# Editing a nanobody against a bacterial ester cyclase

Target, a bacterial ester cyclase: MAVIRRWCDEGWTKGHVDVADEIIHPNFKVHGAGGQVVEPGIEGLKQLIQTWRTGFPDAVQRVDDIFAVGDKVCVRLTWEGTHLGEFLGVPPSGKKVSVGTIGIDRVVDGKVVEGWGELDMYGLFMTIGGIKSTTESGG

Starting nanobody: EVQLQASGGGLVQAGGSLRLSCAASRSISEDSYDGWYRQAPGKQRELVASIFLFDITRYPDSVKGRFAISRDNAENTVYLQMNSLKPEDTAVYYCNTVDLMYANFWGQGTQVTVSS

This is the structural model for those sequences.
């Protein structure tokens, strides 16, 4: 559990991306929606954190619940930030966002080797004006 | 693992057109972000087109109306159609995919040169 708290605080909240070299296994696997399995690599994860922090320089990942069973850690967290930079093609909107997520990470010998999780990207993009409800426009 | 292969660059006269392709080594979900960026010598990399959720596209004013991004999920390929090219469009063009919010991948650059 300490490894996951450190990842949320030092990596994501503080933007100290080099912590990934200490706690993320180089062959770390991510399981996505639809059953895809991706190996981002340490550099891919560092670039992802930087993308988020460019869009939301005040971002915080708050750990709401954490527990472990065997080699897996379940974490429920709230990600919060203000949209002050370009994010995935959306220019800054100034909107504040708060997104909850639940993830599972497998930790072996103090390193994260595998992860499962989802984020409500639709809700996030609705908030910052990246998309509008298509049901209201008929289309 | 996802590998991105950008192609379609070259030399073209001003007013001409080019179509860039970025092929992914496996399926692109409709939840992925795909973007085209360019970098001219001595300048910072800039976004020129993006496509995300429900195929919503975005463009900066410098290329709006001239560039069009599209994707073909059956071929795992993202395209950039560039029309009415100007010498100031000369740059190395890069594709980017952000998949599953845990991965950010970049393709190799492809040179676009627009002569007057």

The site is largely hydrophobic. The binder's CDR1 and CDR2 meet target loop residues Leu88 and Ile131 and a helical face formed by Met121, Tyr122 and Phe125. CDR3 reaches target Val30 and Val38 on the strands, Pro40 in a loop, and helical residues from Gln47 to Trp52.

Numbering is sequential along each chain rather than by an antibody scheme, and all edits are to the binder. The structures and binding outcomes here are all computed, not measured.

## 1. Ser50→Pro/Asp99→Gly

Ser50→Pro/Asp99→Gly, in CDR2 and CDR3 respectively, is predicted to impair binding. Ser50 only grazes target Leu88 and Gly89, as Asp99 does target Val38, yet the variant has no reliable docking. Proline restricts the backbone and glycine loosens it, so either may disturb loop shape.

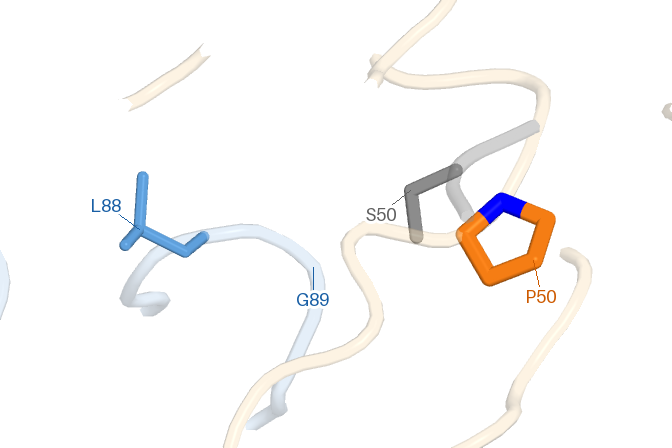
Ser50→Pro, overlaid on the earlier pose, with the old side chain gray, the new one orange, and target Leu88 and Gly89 blue. Here and below, any dashes link polar atoms that lie close in one sampled model; the description keeps to bonds found in a majority of the models.

## 2. Leu100→Ile

Leu100→Ile in CDR3 leaves predicted binding about level, so the starting design remains the incumbent. Leucine rests on target Gly32, whereas isoleucine sits among target Trp52, Phe87, Leu88 and Met121, its backbone hydrogen-bonded to Trp52. These richer contacts do not explain the tie.

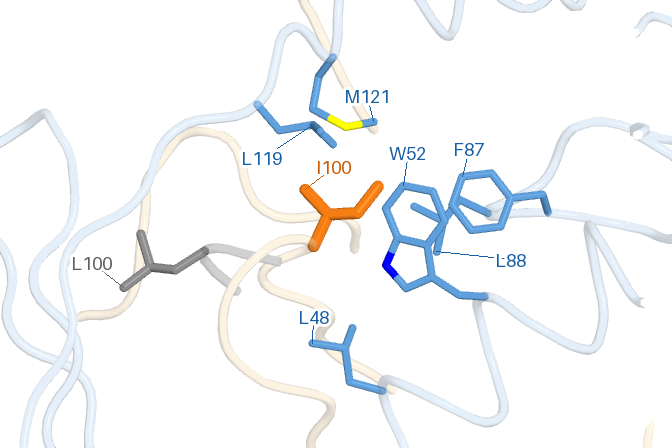
Leu100→Ile near target Trp52, Phe87, Leu88 and Met121, with the old binder overlaid on the new pose.

## 3. Phe52→Leu

Phe52→Leu in CDR2 is roughly neutral by the score and is not kept. The ring spans target Leu88, Met121 and Phe125, while the smaller leucine retains only Phe125. As the pose shifts, binder Leu100 gains target Trp52 and Phe87, and binder Arg58 loses its hydrogen bond to target Gly129. The changes may cancel.

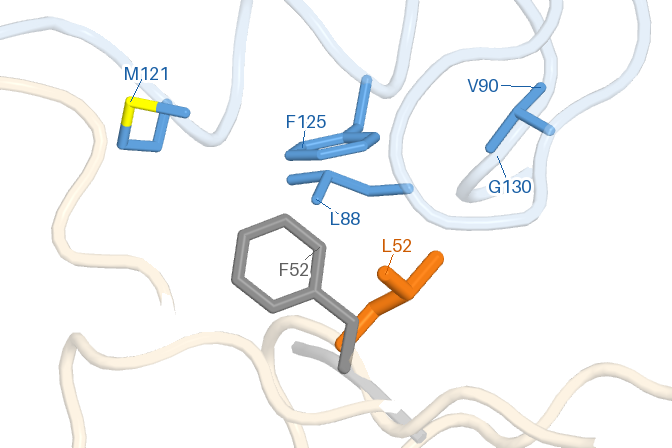
Phe52→Leu beside target Leu88, Met121 and Phe125.

## 4. Arg26→Lys/Tyr33→Glu

The CDR1 pair Arg26→Lys/Tyr33→Glu is inferior by the score, and its placement is uncertain. The first edit conserves charge at the fringe, near target Gln36 to Val38. The second replaces a ring lying on target Leu88 with a carboxylate, the likelier liability on a nonpolar patch, though neither edit is isolated.

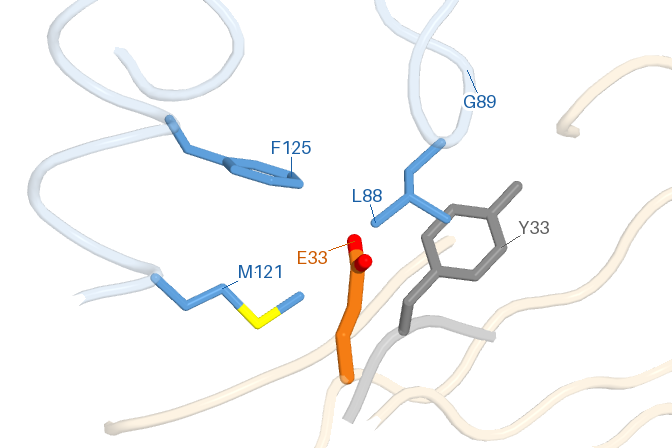
Tyr33→Glu beside target Leu88, Met121 and Phe125.

## 5. Ile56→Pro/Leu100→Val

With Ile56→Pro/Leu100→Val, predicted binding hardly changes, and the incumbent stays. In CDR2, proline gives up isoleucine's packing on target Ile131 and just brushes Gly130. In CDR3, valine trades target Gly32 for Leu88 and Met121, and its backbone bonds to target Trp52, perhaps compensating.

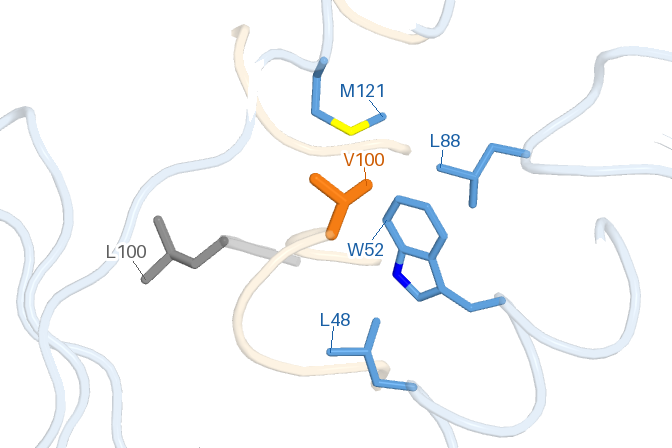
Leu100→Val near target Trp52, Leu88 and Met121, with the old binder overlaid on the new pose.

## 6. Phe105→Leu

Phe105→Leu, at the end of CDR3, is predicted to improve binding and gives a new incumbent. Leucine keeps target Pro40 but releases Val38, and the pose shifts. Binder Val2 now makes a backbone hydrogen bond with target Glu39, while binder Tyr33 bonds to the target Leu88 backbone and meets Met121.

CDR2 loses some contacts, including that of Phe54 with target Tyr122. The smaller side chain may let the whole domain seat more favorably.

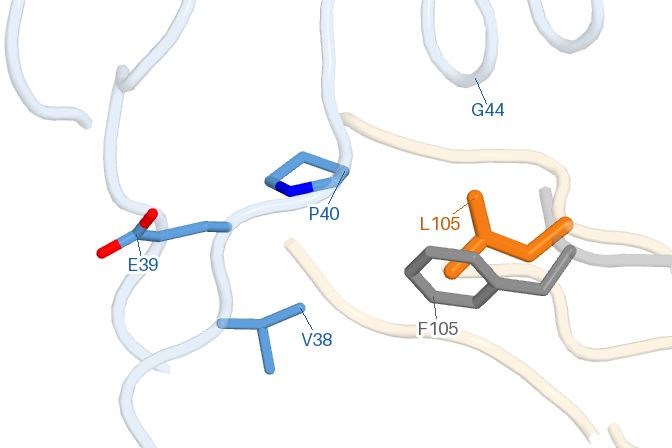
Phe105→Leu beside target Val38, Glu39 and Pro40.

## 7. Val98→Leu/Leu100→Gln

Val98→Leu/Leu100→Gln in CDR3 is predicted to destabilize the complex severely, leaving no dependable pose. In the incumbent, Val98 touches target Leu88, and Leu100 now nestles among target Trp52, Phe87, Leu119 and Met121. Burying a polar amide there is probably costly, although extra bulk at 98 could also contribute.

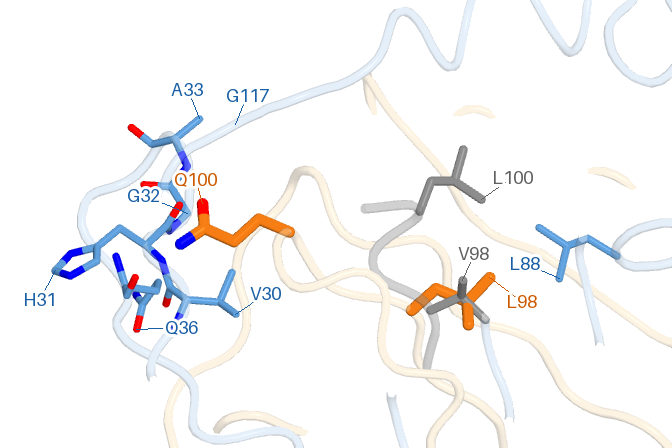
Val98→Leu/Leu100→Gln, overlaid on the earlier pose, with target Val30, Gly32, Leu88 and Gly117.

## 8. Tyr33→Phe/Ala103→Gly

By the score, Tyr33→Phe/Ala103→Gly is far inferior. Phenylalanine lacks the hydroxyl available to bond with the target Leu88 backbone, and glycine removes the CDR3 methyl group by target Pro40. The variant cannot be placed with confidence, and this pair alone cannot apportion blame.

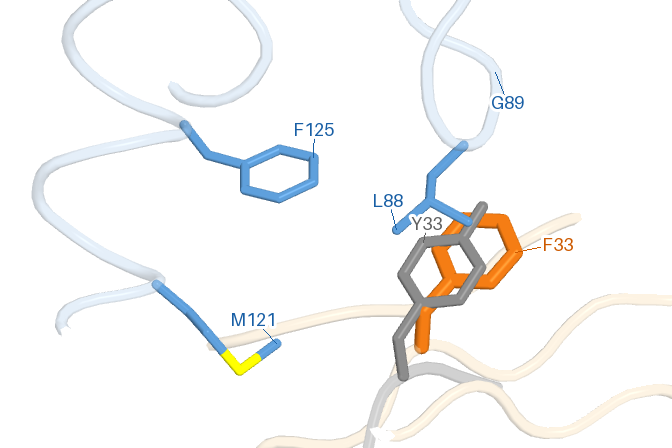
Tyr33→Phe beside target Leu88, Gly89 and Met121.

## 9. Tyr102→Ile

Tyr102→Ile in CDR3 scores about even with the incumbent and is set aside. Tyrosine lies against target Val30, Gly115 and Trp116 and bonds to the Trp116 backbone; isoleucine contacts target Val30 and Val38. Binder Leu100 gains packing while binder Tyr33 loses its hydrogen bond. Nonpolar contact at 102 may be enough.

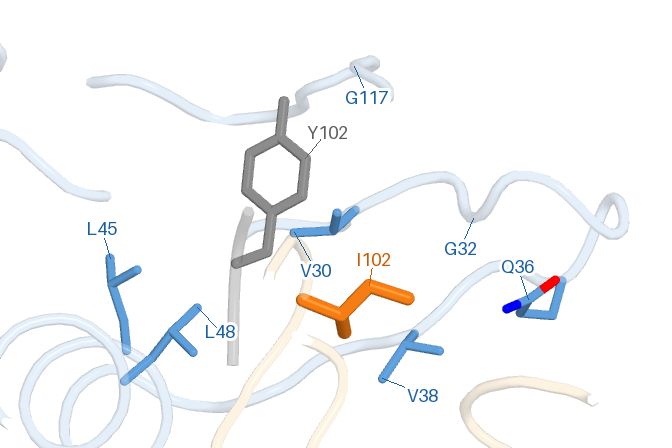
Tyr102→Ile among target Val30, Val38 and Gly117.

## 10. Ala103→Gly

On its own, Ala103→Gly is predicted to diminish binding sharply, and no trustworthy pose emerges. Losing the methyl against target Pro40, adding flexibility to CDR3, or both could be responsible. This edit could account for variant 8, leaving the effect of Tyr33→Phe unresolved.

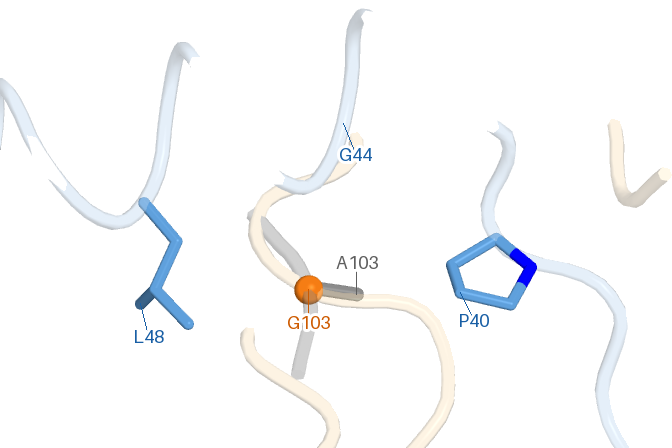
Ala103→Gly, overlaid on the earlier pose, near target Pro40, Gly44 and Leu48.

## 11. Asn96→Ser/Leu100→Val

Asn96→Ser/Leu100→Val is predicted to impair binding greatly, with no convincing docking. Asn96, at the base of CDR3, has no persistent target contact but may support the loop. Valine may underfill the space by target Trp52 and Phe87. It is tolerated in variant 5, however, so the companion edit or the changed pose probably matters.

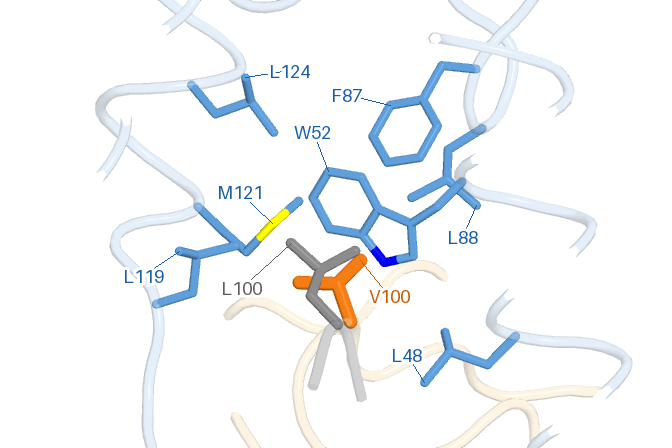
Leu100→Val among target Trp52, Phe87, Leu119 and Met121.

## 12. Tyr33→Gly

The single CDR1 edit Tyr33→Gly is predicted to destabilize the complex. The pose becomes uncertain, and no side chain remains to cover target Leu88 and Met121 or bond to the Leu88 backbone. This suggests that position 33 needs some bulk.

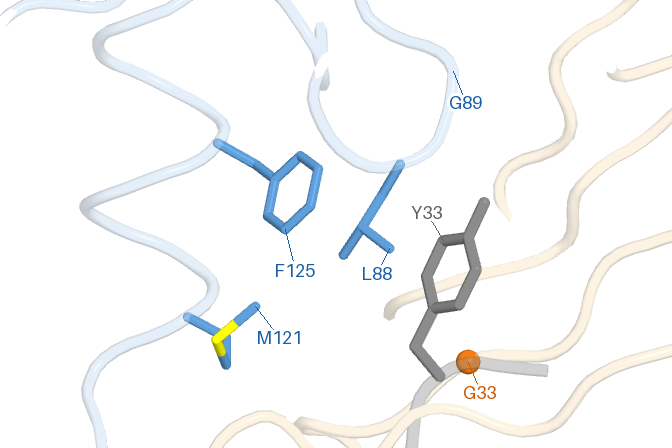
Tyr33→Gly beside target Leu88, Met121 and Phe125.

## 13. Tyr33→Arg/Arg58→Ile

Tyr33→Arg/Arg58→Ile proves inferior by the score. Arg33 lies along target Met121 and Phe125 without tyrosine's bond to Leu88. In CDR2, Ile58 meets target Tyr122 and Ile131, where arginine only skimmed the loops around target Gly89 and Gly130.

Binder Asn104 and Leu105 also lose their packing on target Gln47 and Pro40, respectively. Those losses, or charge on a hydrophobic face, may outweigh the new contacts.

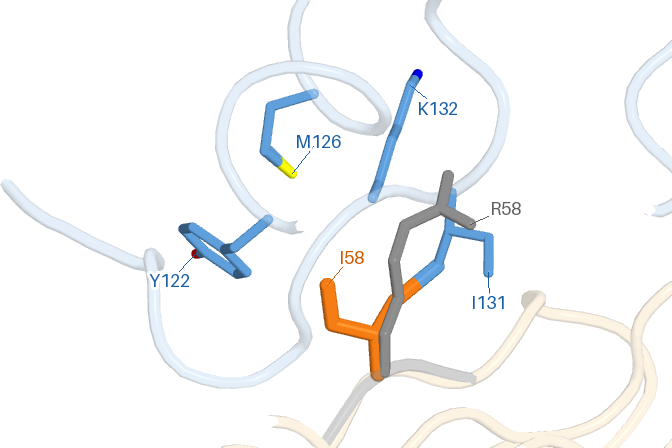
Arg58→Ile near target Tyr122 and Ile131, with the old binder overlaid on the new pose.

## 14. Tyr33→Leu/Phe52→Leu

Tyr33→Leu/Phe52→Leu is predicted to boost binding, and both edits join Leu105 in the incumbent. Both rings previously touched target Met121; both leucines now rest on target Phe125, with Leu52 also reaching Gly130.

Binder Ser50 takes over the hydrogen bond to the target Leu88 backbone, and binder Leu53 gains target Phe125 and Ile131, though the bond to target Glu39 is lost. Smaller aliphatic groups may fit this face more closely. Phe52→Leu was neutral in an earlier background, which does not settle the credit here.

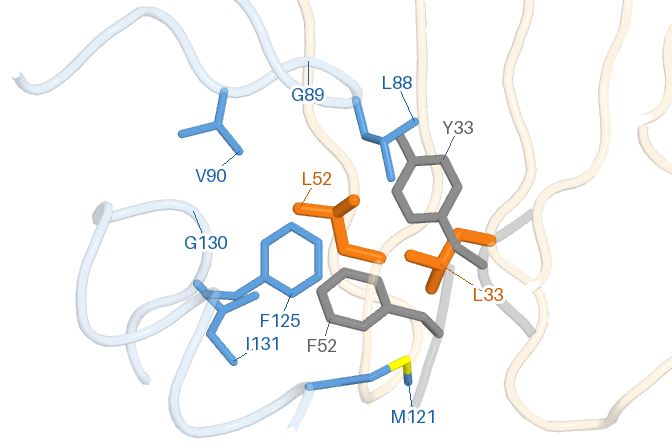
Tyr33→Leu/Phe52→Leu beside target Leu88, Met121, Phe125 and Gly130.

## 15. Phe54→Arg/Asn104→Ser

Predicted binding diminishes with Phe54→Arg/Asn104→Ser. In CDR2, phenylalanine covers target Tyr122 and Ile131, whereas arginine finds no lasting partner. In CDR3, serine preserves the backbone bond to target Gly44 but loses asparagine's packing on target Gln47 and Leu48 and its hydrogen bond to Thr51, probably for lack of reach. Either edit could explain the decline.

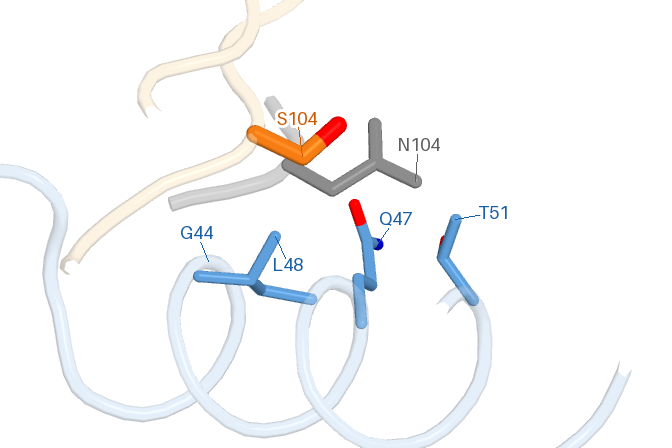
Asn104→Ser beside target Gly44, Gln47, Leu48 and Thr51.

## 16. Ile56→Thr/Asp99→Arg

Ile56→Thr/Asp99→Arg is predicted to impair binding. Threonine retains the CDR2 contact with target Ile131. In CDR3, arginine hydrogen-bonds to target Gln36, where aspartate scarcely reached target Leu48. Further contacts appear elsewhere, so the contacts do not explain the result.

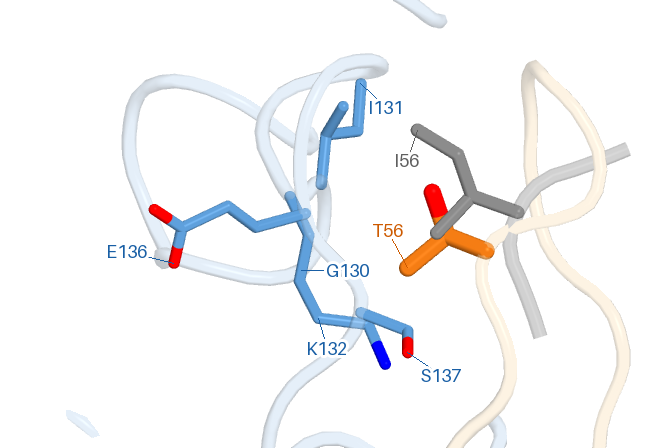
Ile56→Thr near target Gly130, Ile131 and Lys132.

## 17. Leu33→Ile/Ser50→Asn

Leu33→Ile/Ser50→Asn is superior by the score and becomes the incumbent. Isoleucine holds target Phe125 and adds Met121, while asparagine maintains serine's bond to the target Leu88 backbone. Binder Arg58 gains bonds to the backbone of target Leu88 and Gly89, although binder Leu52 and Leu53 shed some packing. Closer nonpolar fit and better loop pairing are both plausible, and neither edit is tested alone.

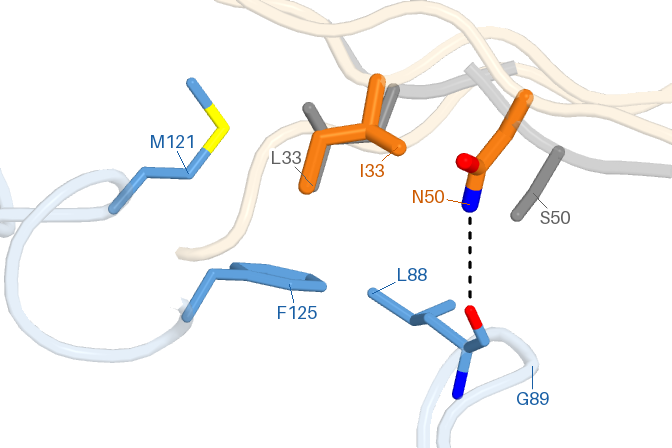
Leu33→Ile/Ser50→Asn beside target Leu88, Gly89, Met121 and Phe125.

## The resulting design

Variant 17 is the overall best, carrying Tyr33→Ile/Ser50→Asn/Phe52→Leu/Phe105→Leu. It is far superior to the start by the score, and its predicted interface is moderately confident.

Final sequence: EVQLQASGGGLVQAGGSLRLSCAASRSISEDSIDGWYRQAPGKQRELVANILLFDITRYPDSVKGRFAISRDNAENTVYLQMNSLKPEDTAVYYCNTVDLMYANLWGQGTQVTVSS

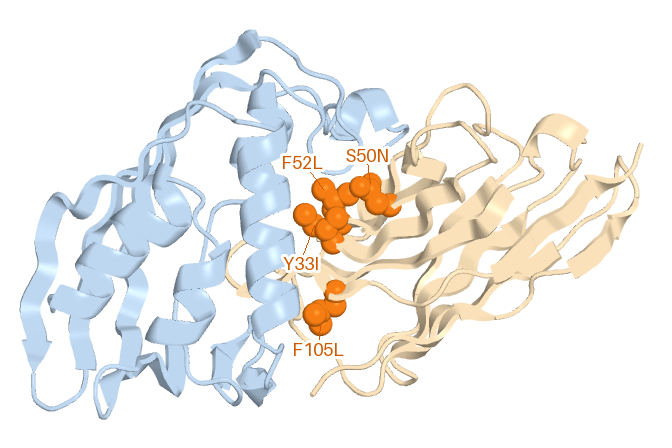
The whole final complex, with the target pale blue, the binder pale orange, and side chains that differ from the start as orange spheres.

## What this target wants

The predictions favor medium-sized aliphatic side chains at binder positions 33 and 52, against target Met121 and Phe125. Beside them, polar groups at binder 50 and 58 pair with the target backbone around Leu88.

In CDR3, they favor leucine or a similar hydrophobe at 100, facing target Trp52 and Phe87, and alanine at 103 against target Pro40. Position 102 accepts tyrosine or isoleucine, and leucine is preferred to phenylalanine at 105. Binder Asn104, which bonds to target Thr51, and binder Phe54 look worth keeping, though they were only changed together.

The clearest predicted liabilities are glycine at 103 or 33, each tested alone. Paired edits argue more tentatively against charge at 33, glutamine at 100, proline at 50, and replacing binder Asn96 or Asp99. Extra contacts alone do not ensure better predicted binding.